# Designing a minibinder against DNA polymerase III subunit chi

The target is bacterial DNA polymerase III subunit chi.

Target sequence: MMPKIDFYILSAAKSLQFACRLIEKIYKQKHCIYIHTANQTEAHQLDELLWTYREDSFLPHNLYGEGPEPTPPIQIGFDVIPEKQRDILINLSNQVPPFYAQFIRIAELIANDPTAEEAGRERYRFYRAENCEITTHKLQTIES

Starting binder: SKIAKEYKRLAKKLLKFGPKGGDRAIAIFIYLLVEEIQTEIKKNRLDDAEEIAEFLREIVEKNKNLDSYLRRVFKRAAEKLQKIVERRREEKN

In silico complex, binder last:
Amino acid sequence: MMPKIDFYILSAAKSLQFACRLIEKIYKQKHCIYIHTANQTEAHQLDELLWTYREDSFLPHNLYGEGPEPTPPIQIGFDVIPEKQRDILINLSNQVPPFYAQFIRIAELIANDPTAEEAGRERYRFYRAENCEITTHKLQTIES
Amino acid sequence: SKIAKEYKRLAKKLLKFGPKGGDRAIAIFIYLLVEEIQTEIKKNRLDDAEEIAEFLREIVEKNKNLDSYLRRVFKRAAEKLQKIVERRREEKN
Repeated sequence: MMPKIDFYILSAAKSLQFACRLIEKIYKQKHCIYIHTANQTEAHQLDELLWTYREDSFLPHNLYGEGPEPTPPIQIGFDVIPEKQRDILINLSNQVPPFYAQFIRIAELIANDPTAEEAGRERYRFYRAENCEITTHKLQTIES
Repeated sequence: SKIAKEYKRLAKKLLKFGPKGGDRAIAIFIYLLVEEIQTEIKKNRLDDAEEIAEFLREIVEKNKNLDSYLRRVFKRAAEKLQKIVERRREEKN
């Protein structure tokens, strides 16, 4: 069965702040999350931001490869293949990861710039060609 | 609260087993304890929250072979929780 795809069209440069809010929402729904970042720098920025984006947030998370088994329900990676037990992919990169089909749902976060928007349209066409169910959300600047 | 005290009792029992049973048991425990931390903060149960922070520090202090990731997480969670408790106590009195 193909994943359900949720596209989030962001209105500001603060996409990692939105990612943290989305991660917290999904975590509270009792899902295991893998966040695929564009590179090592973004992965470490998100790792730190999950500690600090809200004073009273305590979201158990790791970077891929850290710590003992079982790994926490929130995992951040770049350039890796995540474990098959993770339900939800949050994609912060500009490409569809080759492992996308393992997930029941994928959140595609599209930054507000022309390059990201074009890469997002390419990913949308890919998911359409794969017959995925797609929903698009356009977000206000205040939240992102 | 009664729930926070039950988690603290369970954690003390796991620590008696935990160093020999490995980091896995301790990792599972912290993931459950995080939900209790969030509850104590939401309900403003500052004495219980502070007991959890003290317990997290005790885990780090008494388990010198603790996995480096778990040690970092416990330290950071305890520091964050203690700061929240101190700030909210100042706001009330």

All structures and binding effects described here come from computation, not measurement.

## Glu35Val, Ala77Val and Leu81Phe

The starting binder is the first parent. Its Glu35, in helix 2, forms a salt bridge with target Lys30. In helix 4, its Ala77 and Leu81 rest against target Phe58, and the alanine also meets target Trp51.

The variant scores far below the parent and has no reliable bound structure. Larger side chains may crowd Phe58, though no single swap can be blamed.

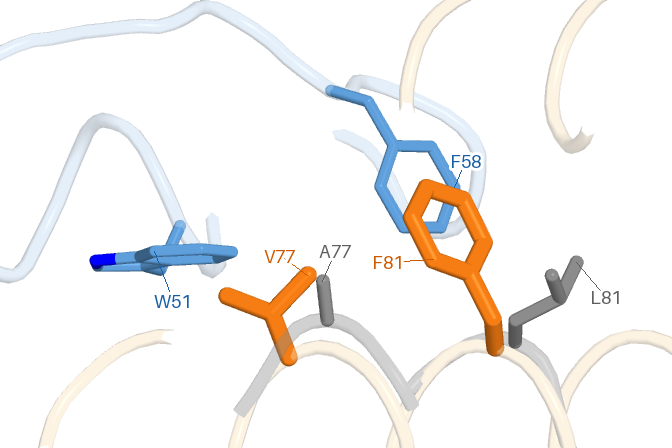
Ala77Val and Leu81Phe on the parent's pose beside target Trp51 and Phe58, with old side chains gray, new ones orange and target residues blue. In every panel, a dashed line is a polar contact in that particular model; the text follows the consensus of the predictions, so the two can differ.

## Ile37Phe and Tyr69Phe

Binder Ile37, in helix 2, contacts target Phe58. Binder Tyr69, in helix 4, hydrogen-bonds to the target's His61 backbone and lies against its Asn62, Glu66 and Gly67.

These swaps are predicted to impair binding severely, leaving the binder's placement uncertain. A rigid ring at position 37 may fit poorly beside Phe58.

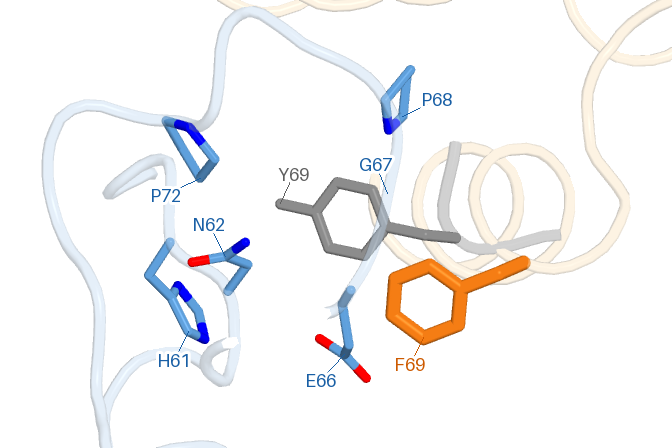
Tyr69Phe on the parent's pose, near target His61, Asn62 and Glu66.

## Ile41Val and Arg76Val

Binder Ile41, in helix 2, touches target Asp56 and Phe58. Binder Arg76, in helix 4, pairs with target Glu48 and leans on target Trp51.

This variant is expected to be a weaker binder. Val41 only grazes Asp56, and Val76 keeps Trp51 but loses the salt bridge. The hydrogen bond from binder Lys80 to the target's Ser57 side chain also disappears. Lost charge pairing and shorter reach could both contribute.

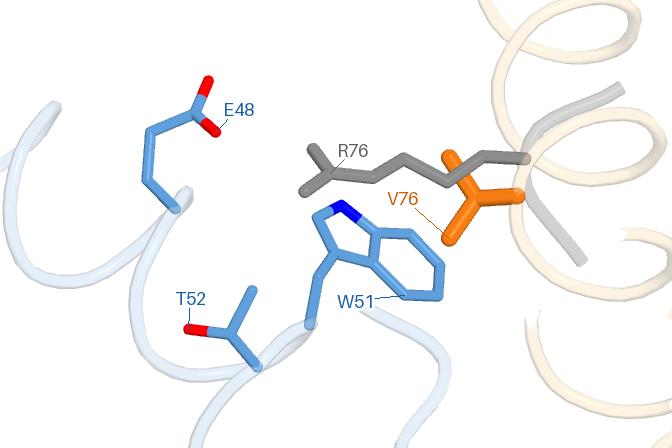
Arg76Val with target Glu48, Trp51 and Thr52.

## Glu35Arg and Arg72Glu

Both swaps reverse a charge. Binder Glu35 pairs with target Lys30, and binder Arg72, in helix 4, with target Glu66.

The combination is computed to be highly unfavorable, and no dependable complex emerges. Each new side chain would face a like charge, so repulsion is a plausible cause.

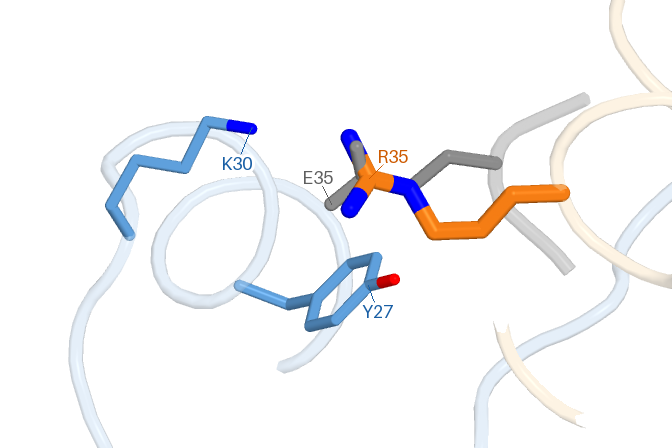
Glu35Arg on the parent's pose, near target Tyr27 and Lys30.

## Gln38Ile and Tyr69Asp

Binder Gln38, in helix 2, touches target Phe58 and hydrogen-bonds to its backbone. Binder Tyr69 lies along target His61, Asn62, Glu66 and Gly67.

The variant scores far below the parent, with its binding mode unresolved. Isoleucine's side chain cannot hydrogen-bond, while aspartate removes a broad ring and may repel Glu66.

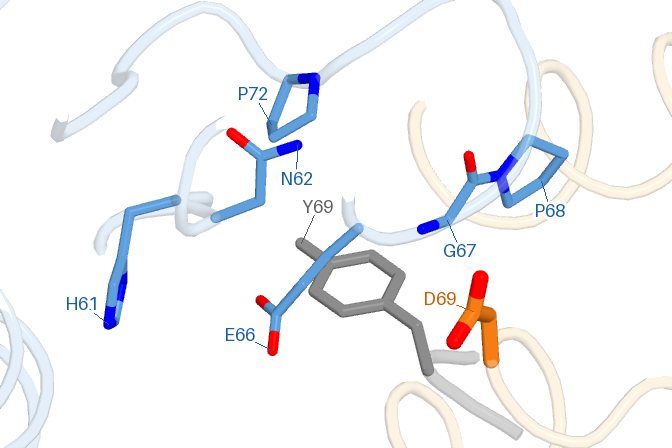
Tyr69Asp on the parent's pose, near target His61, Asn62 and Glu66.

## Lys80Leu, Arg87Trp and Arg88Lys

In helix 4, binder Lys80 hydrogen-bonds to the target backbone at Trp51, Arg54 and Ser57. Binder Arg87 and Arg88 form salt bridges with target Glu55 and Asp56, respectively.

A much weaker binder is expected, and its contacts cannot be assigned with confidence. Leucine has no ammonium group to offer the backbone carbonyls, a probable cost, although the arginine swaps may also matter.

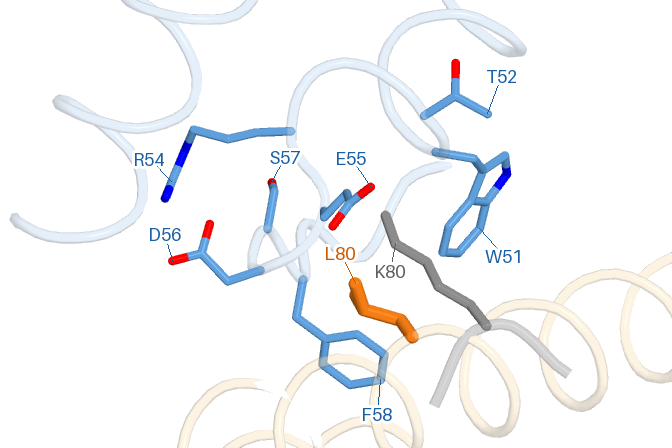
Lys80Leu with target Trp51, Arg54, Ser57 and Phe58.

## Tyr69Phe and Ala77Thr

Binder Tyr69 hydrogen-bonds to the backbone of target His61, and binder Ala77 sits against target Trp51 and Phe58.

The pair is predicted to improve binding, and this variant becomes the parent. Phe69 gives up the hydrogen bond but keeps target Asn62, Glu66 and Gly67 and adds Pro72. Thr77 retains Phe58, while it and binder Val73 lose Trp51. The tyrosine hydroxyl seems dispensable, which points to Ile37Phe as the earlier liability. Which swap supplies the gain is unclear.

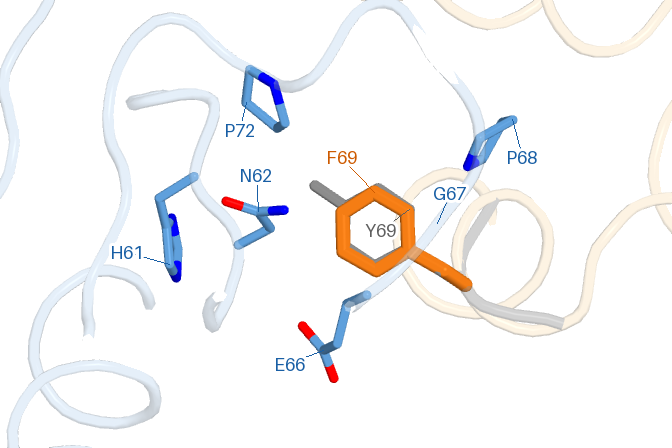
Tyr69Phe with target His61, Asn62, Glu66 and Pro72.

## Lys80Phe and Arg88His

Binder Lys80 still bonds to the backbone of target Trp51, Arg54 and Ser57, and binder Arg88 pairs with target Asp56.

This variant scores far below the new parent and cannot be placed reliably. A phenyl ring cannot replace lysine's hydrogen bonds, and histidine, shorter and mostly neutral, probably pairs poorly with aspartate.

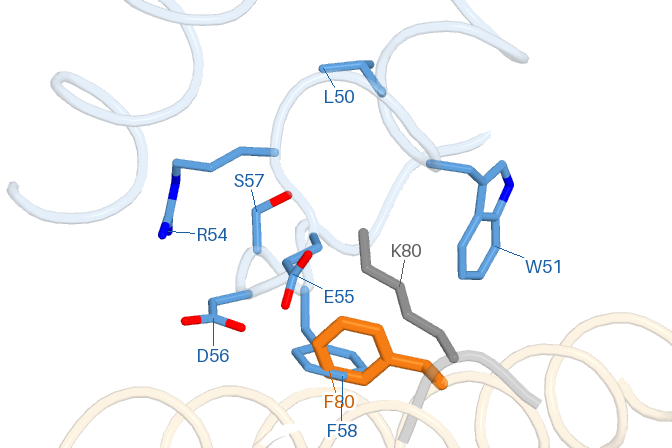
Lys80Phe on the parent's pose, near target Trp51, Arg54 and Ser57.

## Arg24Ala, Gln38Asn and Ile84Val

In helix 2, binder Arg24 touches target Glu69 and Pro70, and binder Gln38 bonds to the backbone of target Phe58. Binder Ile84, in helix 4, meets target Glu55 and Phe58.

Together the swaps are computed to be favorable, and all are carried forward. Asn38 preserves the backbone bond with a shorter amide, Val84 contacts target Glu55 and Asp56, and Ala24 only brushes its neighbors. Binder Tyr31 loses its hydrogen bond to target Pro70, while binder Lys80 gains packing against target Trp51. These contacts do not clearly explain the gain.

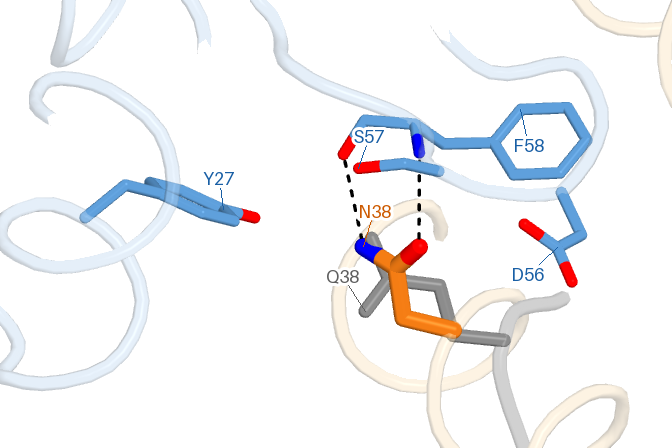
Gln38Asn with target Tyr27, Asp56, Ser57 and Phe58.

## Arg9Lys, Ile30Tyr and Ile41Thr

Binder Arg9, in helix 1, and Ile30, in helix 2, make no lasting contact with the target. Binder Ile41 now only skims target Asp56 and Phe58.

Predicted binding is essentially unchanged, so the parent stays. Thr41 keeps the same faint contacts, and Tyr30 just reaches target Trp51 and Pro60. These positions appear peripheral in this parent.

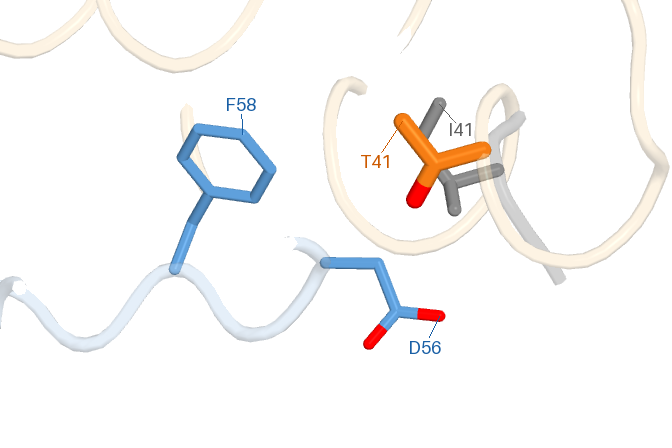
Ile41Thr with target Asp56 and Phe58.

## Lys64Pro and Arg87Lys

Binder Lys64 lies in a loop without persistent target contact, while binder Arg87 pairs with target Glu55.

The variant scores about level with the parent and is not kept. Pro64 remains uninvolved and Lys87 preserves the salt bridge, suggesting that either positive side chain serves.

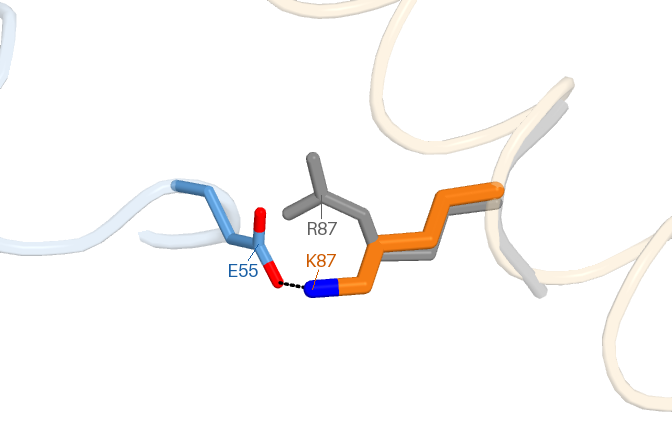
Arg87Lys with target Glu55.

## Leu70Phe and Thr77Leu

In helix 4, binder Leu70 rests on target Pro68, and binder Thr77 on target Phe58.

The swaps are predicted to impair binding. Both contacts persist and Leu77 adds target Trp51, but binder Asp67 loses target Pro68 and binder Phe69 loses target Pro72. The extra bulk may shift how the binder sits against this proline-rich loop.

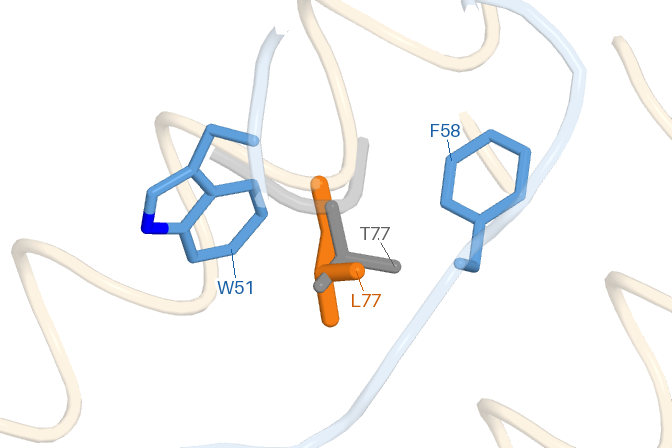
Thr77Leu with target Trp51 and Phe58.

## Lys42Glu and Arg87Lys

Binder Lys42, in helix 2, has no consistent partner, and binder Arg87 forms its salt bridge with target Glu55.

The computed effect is neutral, and the parent is retained. Lys87 again holds the bridge. Glu42 approaches target Lys28, probably too loosely for the opposite charges to help.

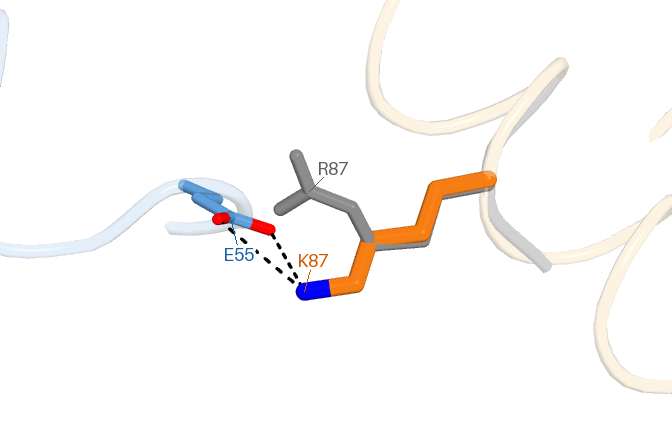
Arg87Lys beside target Glu55.

## Ala24Met, Glu35Met and Leu81Phe

Binder Ala24 lightly touches target Glu69 and Pro70. Binder Glu35 pairs with target Lys30, and binder Leu81 contacts target Phe58.

This variant is expected to be a far weaker binder, with no trustworthy bound arrangement. It shares Leu81Phe with the first variant, consistent with crowding at Phe58, although both also remove Glu35.

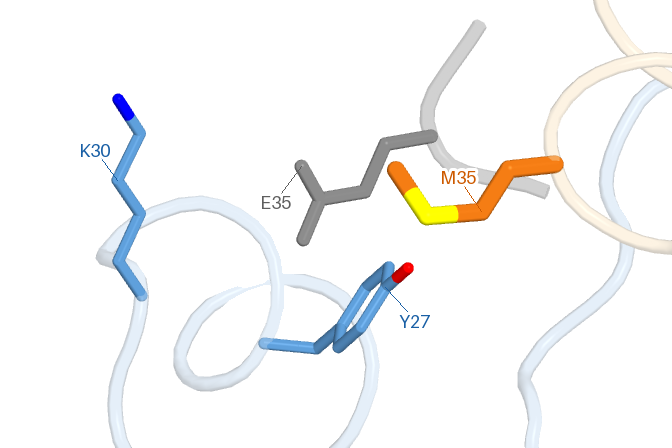
Glu35Met with target Tyr27 and Lys30.

## Tyr31Phe and Asp67Asn

Binder Tyr31, in helix 2, lies against target Pro60, Thr71 and Pro72. Binder Asp67, in a loop, touches target Pro68.

Predicted binding hardly moves, and neither swap is kept. Phe31 and Asn67 maintain those contacts, so shape seems to matter more here than the hydroxyl or the charge.

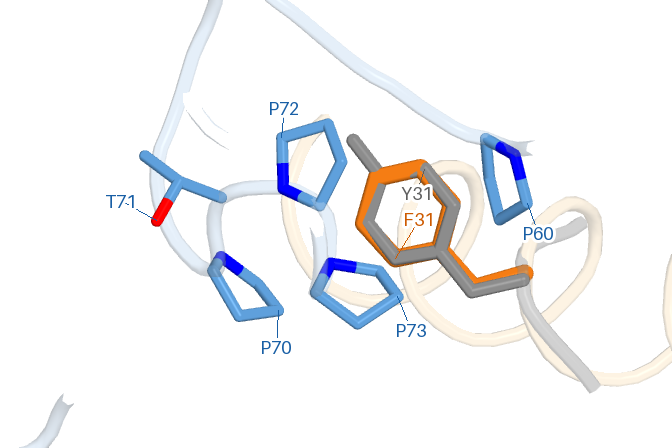
Tyr31Phe with target Pro60, Pro70, Thr71 and Pro72.

## Ala4Glu, Val34Ala and Ile37Phe

Binder Ala4, in helix 1, has no regular target contact. In helix 2, binder Val34 meets target Phe58 and Pro60, and binder Ile37 also meets Phe58.

The combination is computed to be strongly unfavorable, and the interface is left undefined. Alanine may open a gap beside Phe58 while the new ring crowds it. Ile37Phe is again suspect, though it is not tested alone.

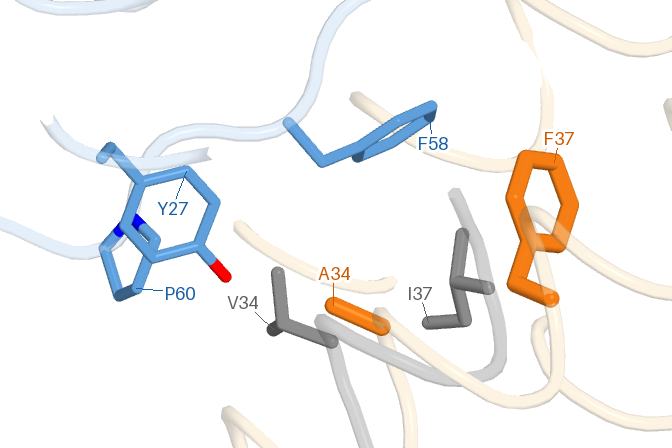
Val34Ala and Ile37Phe on the parent's pose, near target Tyr27, Phe58 and Pro60.

## Ile30Tyr, Glu35Phe and Leu81Ala

Binder Ile30 lacks a stable partner, binder Glu35 pairs with target Lys30, and binder Leu81 touches target Phe58.

The variant scores about the same as the parent, which stays. Tyr30 grazes target Trp51 and Pro60, Phe35 lies against Lys30, and Ala81 still reaches Phe58. The salt bridge thus appears replaceable in this combination, making bulk at position 81 the likelier problem in the Leu81Phe variants.

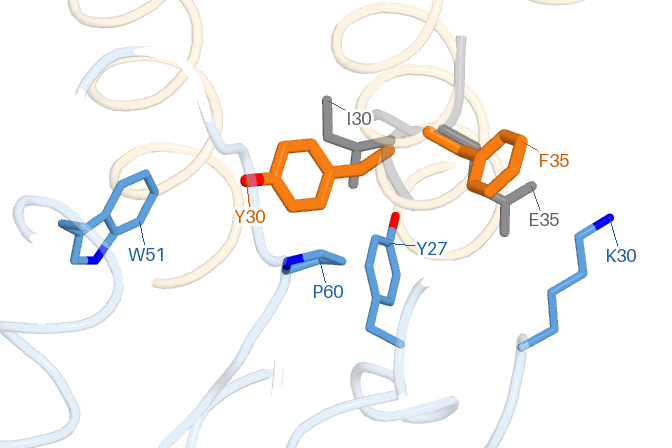
Glu35Phe and Ile30Tyr with target Tyr27, Lys30, Trp51 and Pro60.

## The final design

The best design carries Arg24Ala, Gln38Asn, Tyr69Phe, Ala77Thr and Ile84Val. It scores above the starting binder, and its interface is predicted with confidence.

Final sequence: SKIAKEYKRLAKKLLKFGPKGGDAAIAIFIYLLVEEINTEIKKNRLDDAEEIAEFLREIVEKNKNLDSFLRRVFKRTAEKLQKVVERRREEKN

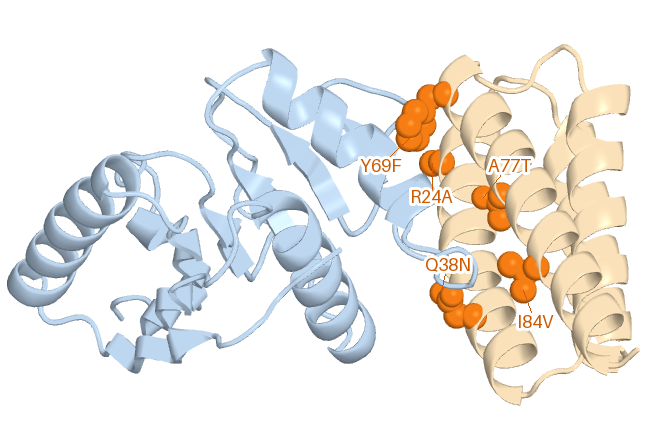
The final complex, with the target pale blue, the binder pale orange and side chains that differ from the start as orange spheres.

## What this target wants from a binder

The predictions favor compact side chains from binder helices 2 and 4 around target Phe58: Val34, Ile37, Thr77 and Leu81, with an amide at position 38 bonding to the target backbone. Along the target's proline-rich loop, they favor aromatic rings at binder positions 31 and 69, neither apparently needing a hydroxyl, alongside Leu70.

The favored designs also keep binder Lys80 against the backbone of target Trp51, Arg54 and Ser57. Positive residues at binder positions 72, 76, 87 and 88 face target Glu66, Glu48, Glu55 and Asp56, respectively, with lysine tolerated at 87.

Because every variant combines swaps, advice on single positions is an inference. With that limit, the predictions argue against phenylalanine at binder position 37 or 81, enlarging 70 and 77 together, a hydrophobic replacement for Lys80, and acidic side chains facing target Glu66.